Mutating a minibinder against a bacterial transmembrane protein

The target is a bacterial transmembrane protein with this sequence: MDTSLPPIAATAAEVLRFWFDESTPRQWFAKDDAFDTAIRTRFAALHAQAAQGELWHWRTDAPGRLAEVIVLDQFSRNLHRGAPAAFAQDGMALALAQEAVAQGLDAQLPPQRRAFLYMPYMHSESLRVQQESLRLFTALGAAESLDYAHQHEAIIARFHRYPHRNAALGRASTPEERDFLQQPGSAF

The starting minibinder is: MSVKAVYYYDIYEGLRFYRRWLLDELSEVAESKKNDKELEKELEDELDETNEEMEIAWRKYQEYKR

The predicted pose of the binder on its target:
């Protein structure tokens, strides 16, 4: 009987090099099937380990915290577009980001990288968390990103959830949410 | 909302976020003393492309949300 554990499938440095050196801003934000396939091929095993909480040794410094948040928050979306699994790790990603911020580790990251540490806040369906998202993105100093954060907060303040996720999560939309989803500005 | 409608809504969402990133970059280039016209043109072209893709994604969403 083999009781040995598989090694952790990739390093925090490999994740950060992939995301910031090998990838483009367009790949970060826009759907790209080839990009998603690359993440699946290279990091699916690591993502599974992250989802089980197995990456705690990454949490000792700011780069490692950021890498774990990217795996949980971003790779989940690349691996599971349109499915509930895309959101399944949002809670852990948020908690890890909150702890990193509480320890001041976010300040050790350059602004572009710091924004990704904060993404789990913006992804939250909690109004309280959205209000903290606004504070963090204000401190970051990019006016367009702050406006986007305000639009996210406004949706959560109004509906207490993201109506555009309802279908993927099997949640019945209210009449007000259906009306909202009819408008071009419903994305913000 | 159908699975395809969710798919195109997510595409539209991602492109909106990318568009805002491009606008921030354009603002920085416009304020730079380097006067980098080549980079500015590249970002403007990318912004135009992104706007077109957003329009297509939104139209597809409207088509499939029914």

Every structure and effect described here comes from comparing computed predictions, and none has been measured.

The binder's Leu15 rests against the target's Ala30. How does the Leu15Met mutant compare with the starting design in affinity?

Prediction: It matches it closely. Methionine keeps the Ala30 contact, suggesting that either greasy side chain suits this spot. The starting sequence remains the working design.

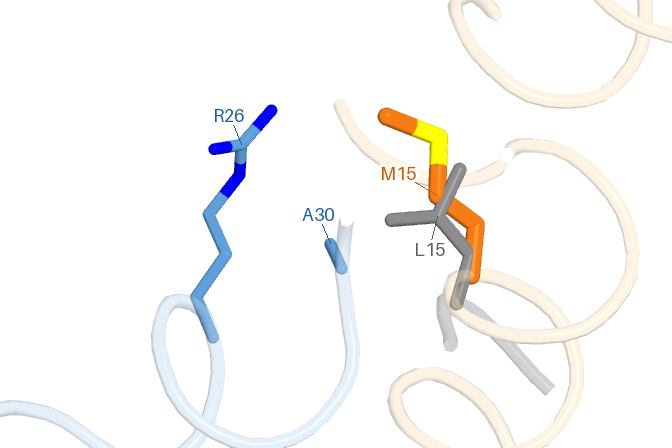
Leu15Met near the target's Arg26 and Ala30, with the old side chain in gray, the new one in orange and target residues in blue. Only one of the repeated predictions is pictured each time, with dashes for its possible hydrogen bonds; a bond that most other predictions lack is treated as absent in the text.

The binder's Val6 grazes the target's Gly82, Ala167 and Ala168, Glu13 lies against Ala187, and Gly14 brushes Phe29 and Ala30. Would Val6Met + Glu13Ile + Gly14Leu bind more weakly than the working design, or more strongly?

Prediction: More weakly, most likely. The mutant has no reliable modelled pose, so its contacts cannot be read. Leucine may crowd a space that glycine left open, but any of the three mutations could be responsible. They are dropped.

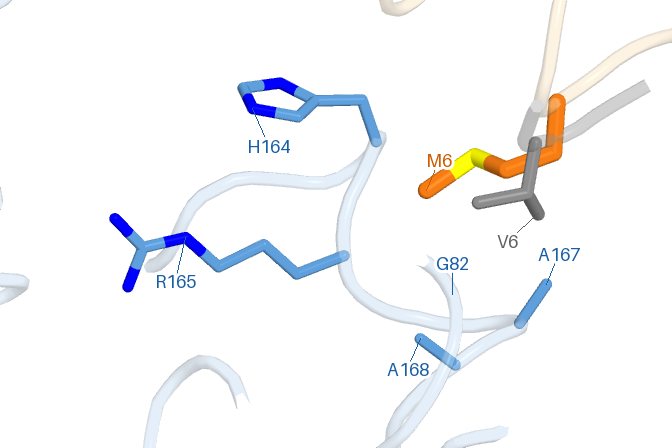
Val6Met with the target's Gly82, His164, Arg165, Ala167 and Ala168.

Gly14 sits beside the target's Phe29 and Ala30, and the binder's Leu23 leans on Glu144. Does Gly14Ala + Leu23Tyr sacrifice binding strength?

Prediction: Yes, strength is lost, and the binder again cannot be placed with confidence. Both mutants that replace Gly14 do worse, which hints at little room there, though neither tests that position alone. Glycine and leucine stay.

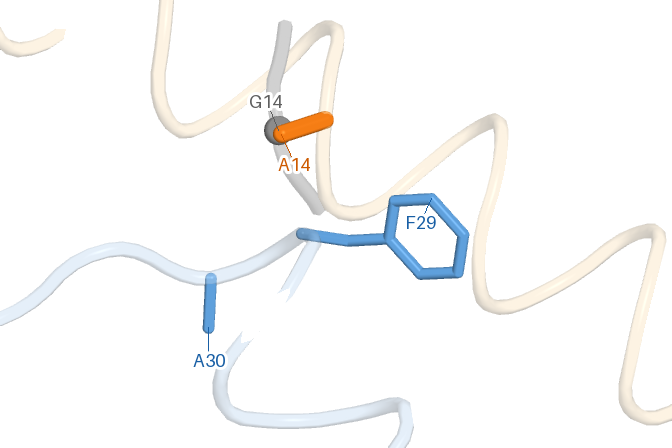
Gly14Ala with the target's Phe29 and Ala30.

The binder's Tyr9 contacts the target's His164 and Leu181 and hydrogen-bonds to Ser186. Tyr18 lies against Pro25, Arg26 and Phe29, while Arg20 touches Tyr148 and forms salt bridges with Glu144 and Asp147. Does Tyr9Ser + Tyr18Asp + Arg20His improve binding?

Prediction: No, it makes binding far worse, and no dependable pose emerges. Replacing large aromatic rings with small polar groups probably removes much of the packing, although the effect of His20 cannot be separated out. None of these is kept.

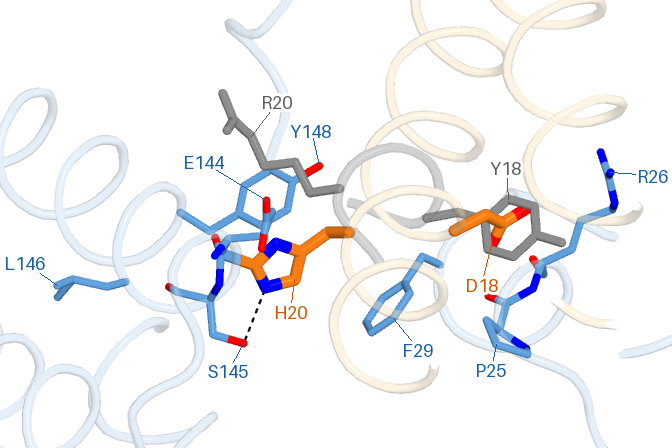
Arg20His and Tyr18Asp with the target's Pro25, Arg26, Phe29, Glu144, Ser145, Leu146 and Tyr148.

The binder's Phe17 nestles against the target's Phe29 and Tyr148. If I introduce Phe17Met, does binding go down?

Prediction: No, it goes up. Methionine touches the same residues, so the contacts alone do not explain the gain. Its flexible, sulfur-containing chain may fit against those rings more comfortably than a rigid phenyl group. This becomes the working design.

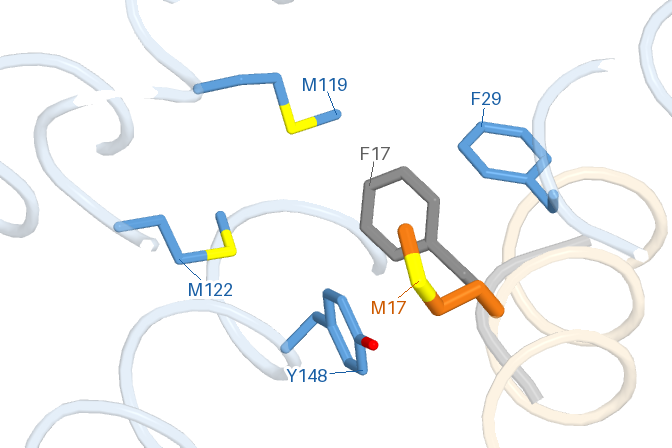
Phe17Met with the target's Phe29, Met119, Met122 and Tyr148.

Near the end of the binder's second helix, Lys65 touches the target's Gln182. Is it true or false that the Lys65Phe mutant and the working design bind about equally?

Prediction: False; the mutant binds better. Phenylalanine also rests on Gln182, perhaps offering it a broader, firmer surface than lysine does. Elsewhere, the binder's Tyr9 picks up a hydrogen bond to Ser186, and Arg20 one to Gln151. Phe65 is carried forward.

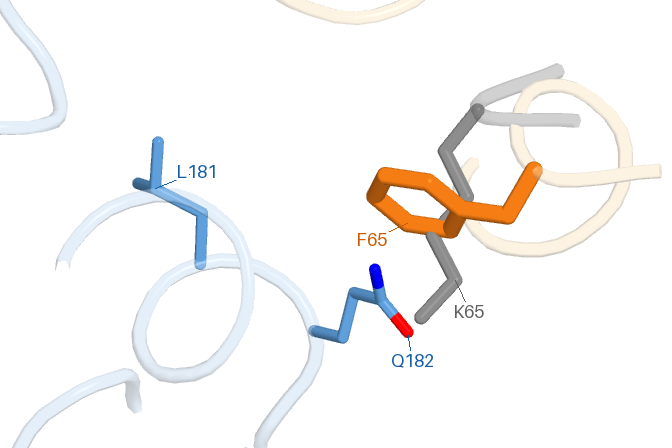
Lys65Phe with the target's Leu181 and Gln182.

The binder's Tyr12 sits on the target's Pro184, and Arg20 now pairs with Asp147 and hydrogen-bonds to Gln151. How does Tyr12Phe + Arg20Phe compare with the working design in affinity?

Prediction: It outperforms it. Phe12 keeps the proline contact without the hydroxyl. Phe20 gives up arginine's polar bonds and instead lies against Glu144, Tyr148 and Phe188. The salt bridge appears dispensable, and nonpolar packing may suit this partly aromatic patch, but the gain belongs to the pair. Both are adopted.

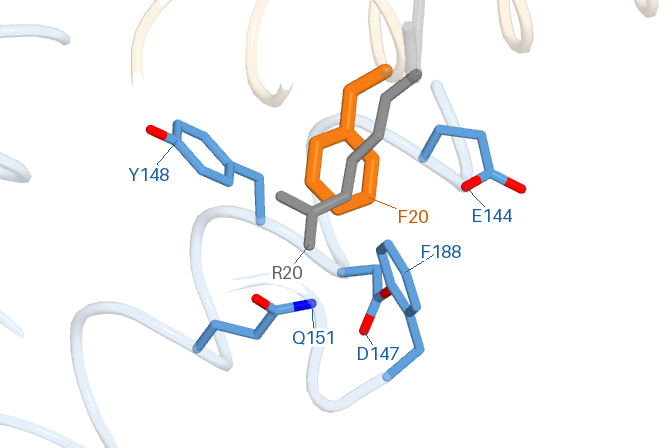
Arg20Phe with the target's Glu144, Asp147, Tyr148, Gln151 and Phe188.

The binder's Ile11 contacts the target's Lys31, Arg19 has no consistent partner, and Phe20 touches Glu144, Tyr148 and Phe188. Would Ile11Glu + Arg19Gln + Phe20Ile bind more weakly or more strongly?

Prediction: More strongly, most likely. Ile20 keeps Glu144 and Tyr148 but loses Phe188, Gln19 finds no regular partner, and Glu11 only grazes Lys31. The binder's Tyr7 gains a backbone hydrogen bond to Lys31, while Arg16 loses contact with Gly185. A negative charge near Lys31 might help, but no salt bridge appears, and the contacts single out no cause. All three join the working design.

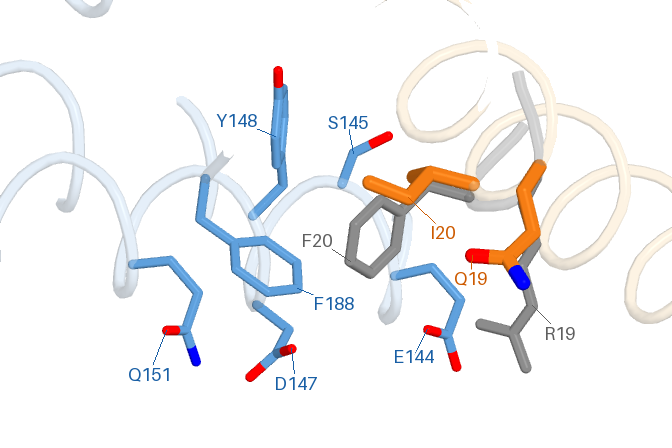
Phe20Ile and Arg19Gln with the target's Glu144, Ser145, Asp147, Tyr148, Gln151 and Phe188.

The binder's Arg16 lies against the target's Phe188, while Gln62 now has no lasting contact. Does Arg16Lys + Gln62Met sacrifice binding strength?

Prediction: No, strength is preserved. Lysine still reaches Phe188, and methionine adds a contact with Gln182 that may be too peripheral to matter. The working design is unchanged.

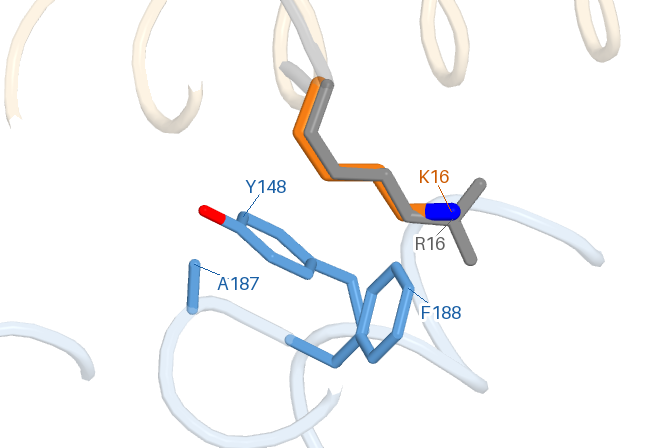
Arg16Lys with the target's Tyr148, Ala187 and Phe188.

With Arg16 resting on the target's Phe188, does Arg16Lys on its own improve binding?

Prediction: No, it is roughly neutral. Here lysine only skims Tyr148, Ala187 and Phe188. Since the looser contact has no clear cost, arginine's particular head group is probably not essential. Arg16 is retained.

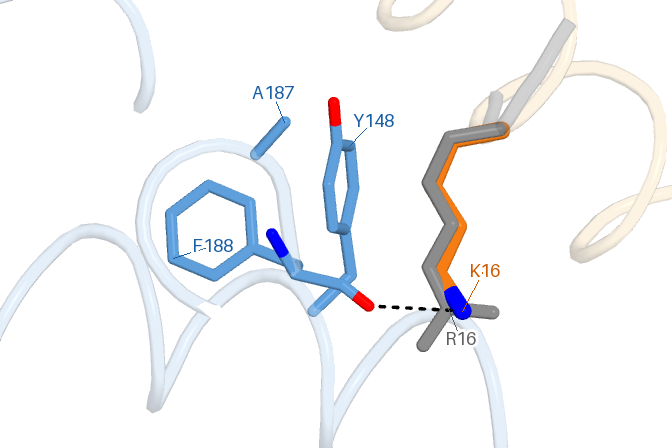
Arg16Lys alone, with the target's Tyr148, Ala187 and Phe188.

The binder's Tyr61 hydrogen-bonds to the backbone of the target's Leu181. If I introduce Tyr61His, does binding go down?

Prediction: No, it holds steady. Histidine, another ring that can donate a hydrogen bond, keeps the link to that backbone. The binder's Phe65 gains contacts with Arg178 and Leu181, while Tyr9 loses its bond to Ser186 and Phe12 leaves Pro184. These shifts may cancel out. Tyr61 stays.

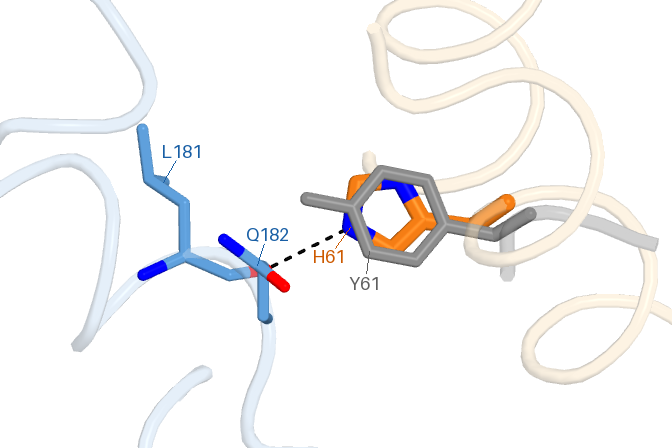
Tyr61His with the target's Leu181 and Gln182.

The binder's Asn51, on the second helix, makes no sustained contact with the target. Is it true or false that Asn51Arg binds about as well as the working design?

Prediction: True, about equally. Arginine also fails to engage the target, which probably explains the tie. The binder's Arg16 gains hydrogen bonds to the backbone of Gly185 and Ala187, without a clear benefit. The mutation is set aside.

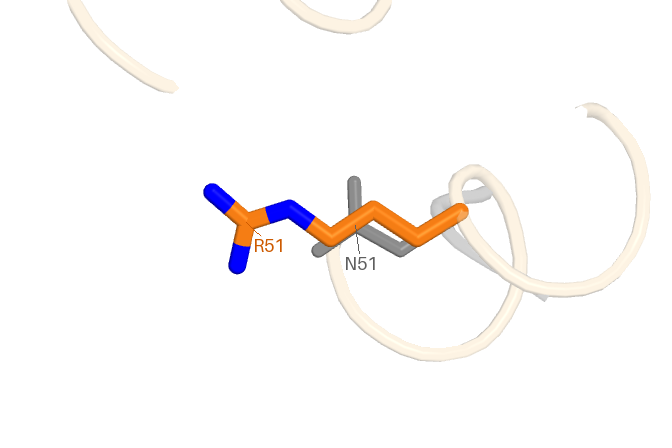
Asn51Arg, with no target residue close enough to be drawn.

The binder's Trp21 presses against the target's Pro25 and Phe29. How does the Trp21Met mutant compare with the working design in affinity?

Prediction: It falls short. Methionine reaches the same residues, but its slim chain presumably covers less of them than tryptophan's broad rings. The aromatic-to-methionine swap that helps at position 17 does not transfer here, and Trp21 remains.

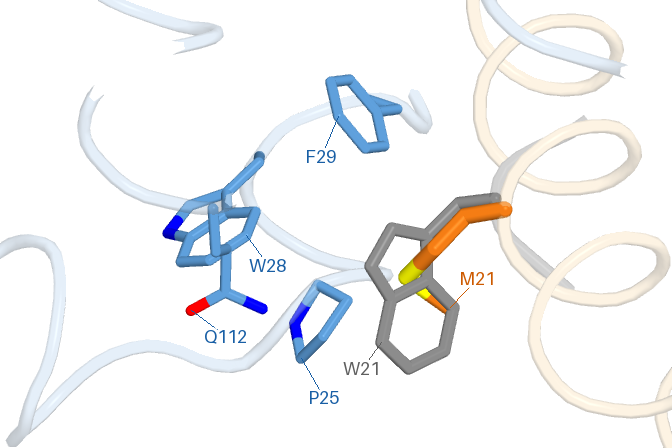
Trp21Met with the target's Pro25, Trp28, Phe29 and Gln112.

The binder's Glu55 has no regular partner on the target. Would Glu55Lys bind more weakly or more strongly?

Prediction: Probably neither; the two are roughly equal. Lysine stays out of contact too, so reversing the charge seems to matter little here. The binder's Phe65 picks up a contact with Leu181, but the mutant is not taken forward.

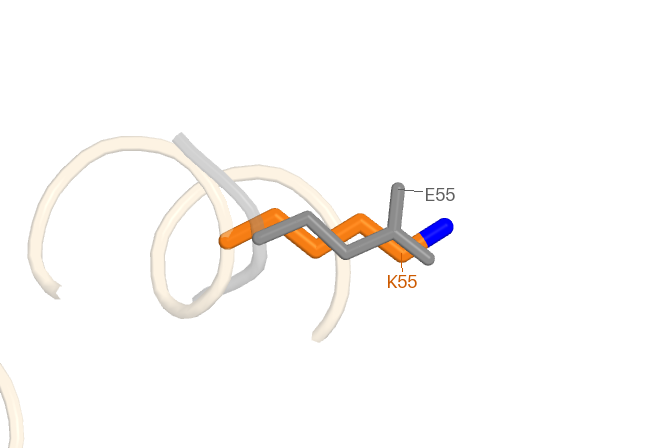
Glu55Lys, with no target residue near enough to be drawn.

The binder's Arg16 touches the target's Phe188, while Glu55 and Gln62 have no stable contacts. Does Arg16Lys + Glu55Lys + Gln62Met sacrifice binding strength?

Prediction: No, strength is about the same. Lys16 rests on Phe188, Met62 touches Gln182 and Lys55 remains unpaired. Mutations that were neutral before stay neutral together, so the working design stands.

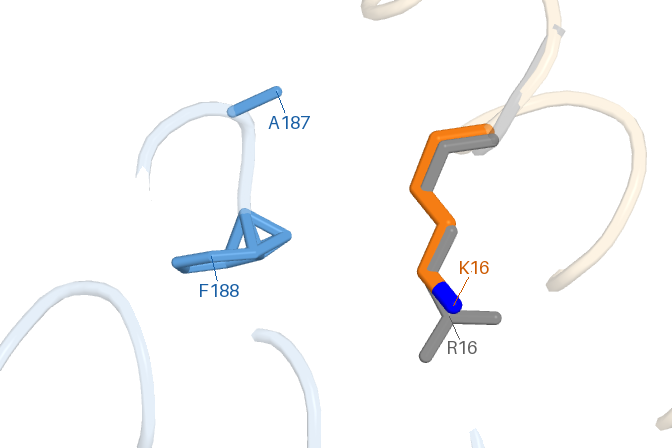
Arg16Lys with the target's Ala187 and Phe188.

The best design overall carries Ile11Glu + Tyr12Phe + Phe17Met + Arg19Gln + Arg20Ile + Lys65Phe. It has a confidently modelled interface and is predicted to bind far better than the starting design.

Its sequence is: MSVKAVYYYDEFEGLRMYQIWLLDELSEVAESKKNDKELEKELEDELDETNEEMEIAWRKYQEYFR

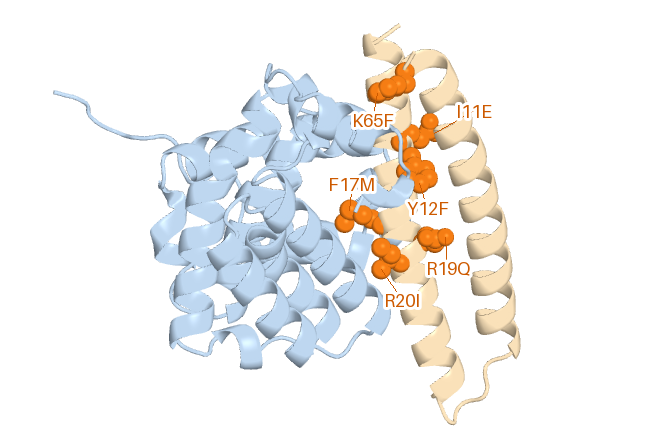
The whole final complex, with the target in pale blue, the binder in pale orange and the side chains that differ from the start as orange spheres.

So what does this target want from a binder? The predictions favor a largely nonpolar face on the first helix, covering the target's Pro25, Phe29 and Tyr148. Binder position 21 prefers a broad tryptophan to methionine, while position 17 prefers methionine to phenylalanine. Tyr18 packs beside them, and the best design has isoleucine at position 20, where a salt bridge appears unnecessary.

Along the target's stretch from Leu181 to Phe188, the predictions favor rings. The binder's Tyr9, Phe12 and Trp58 pack there, Phe65 improves on lysine against Gln182, and either tyrosine or histidine at position 61 supplies a hydrogen bond to the Leu181 backbone. Other polar anchors persist in the model but were never mutated: the binder's Tyr7 with the target's Lys31, Asp24 with Glu144 and Ser145, and Glu53 with Arg26.

The predictions argue against trading Trp21 for a slimmer chain. They also suggest caution about enlarging Gly14 or making Tyr9 and Tyr18 small and polar, though those mutations were only tried in combinations. Binder positions 15, 16, 51, 55 and 62 tolerate the mutations tried, with no predicted gain.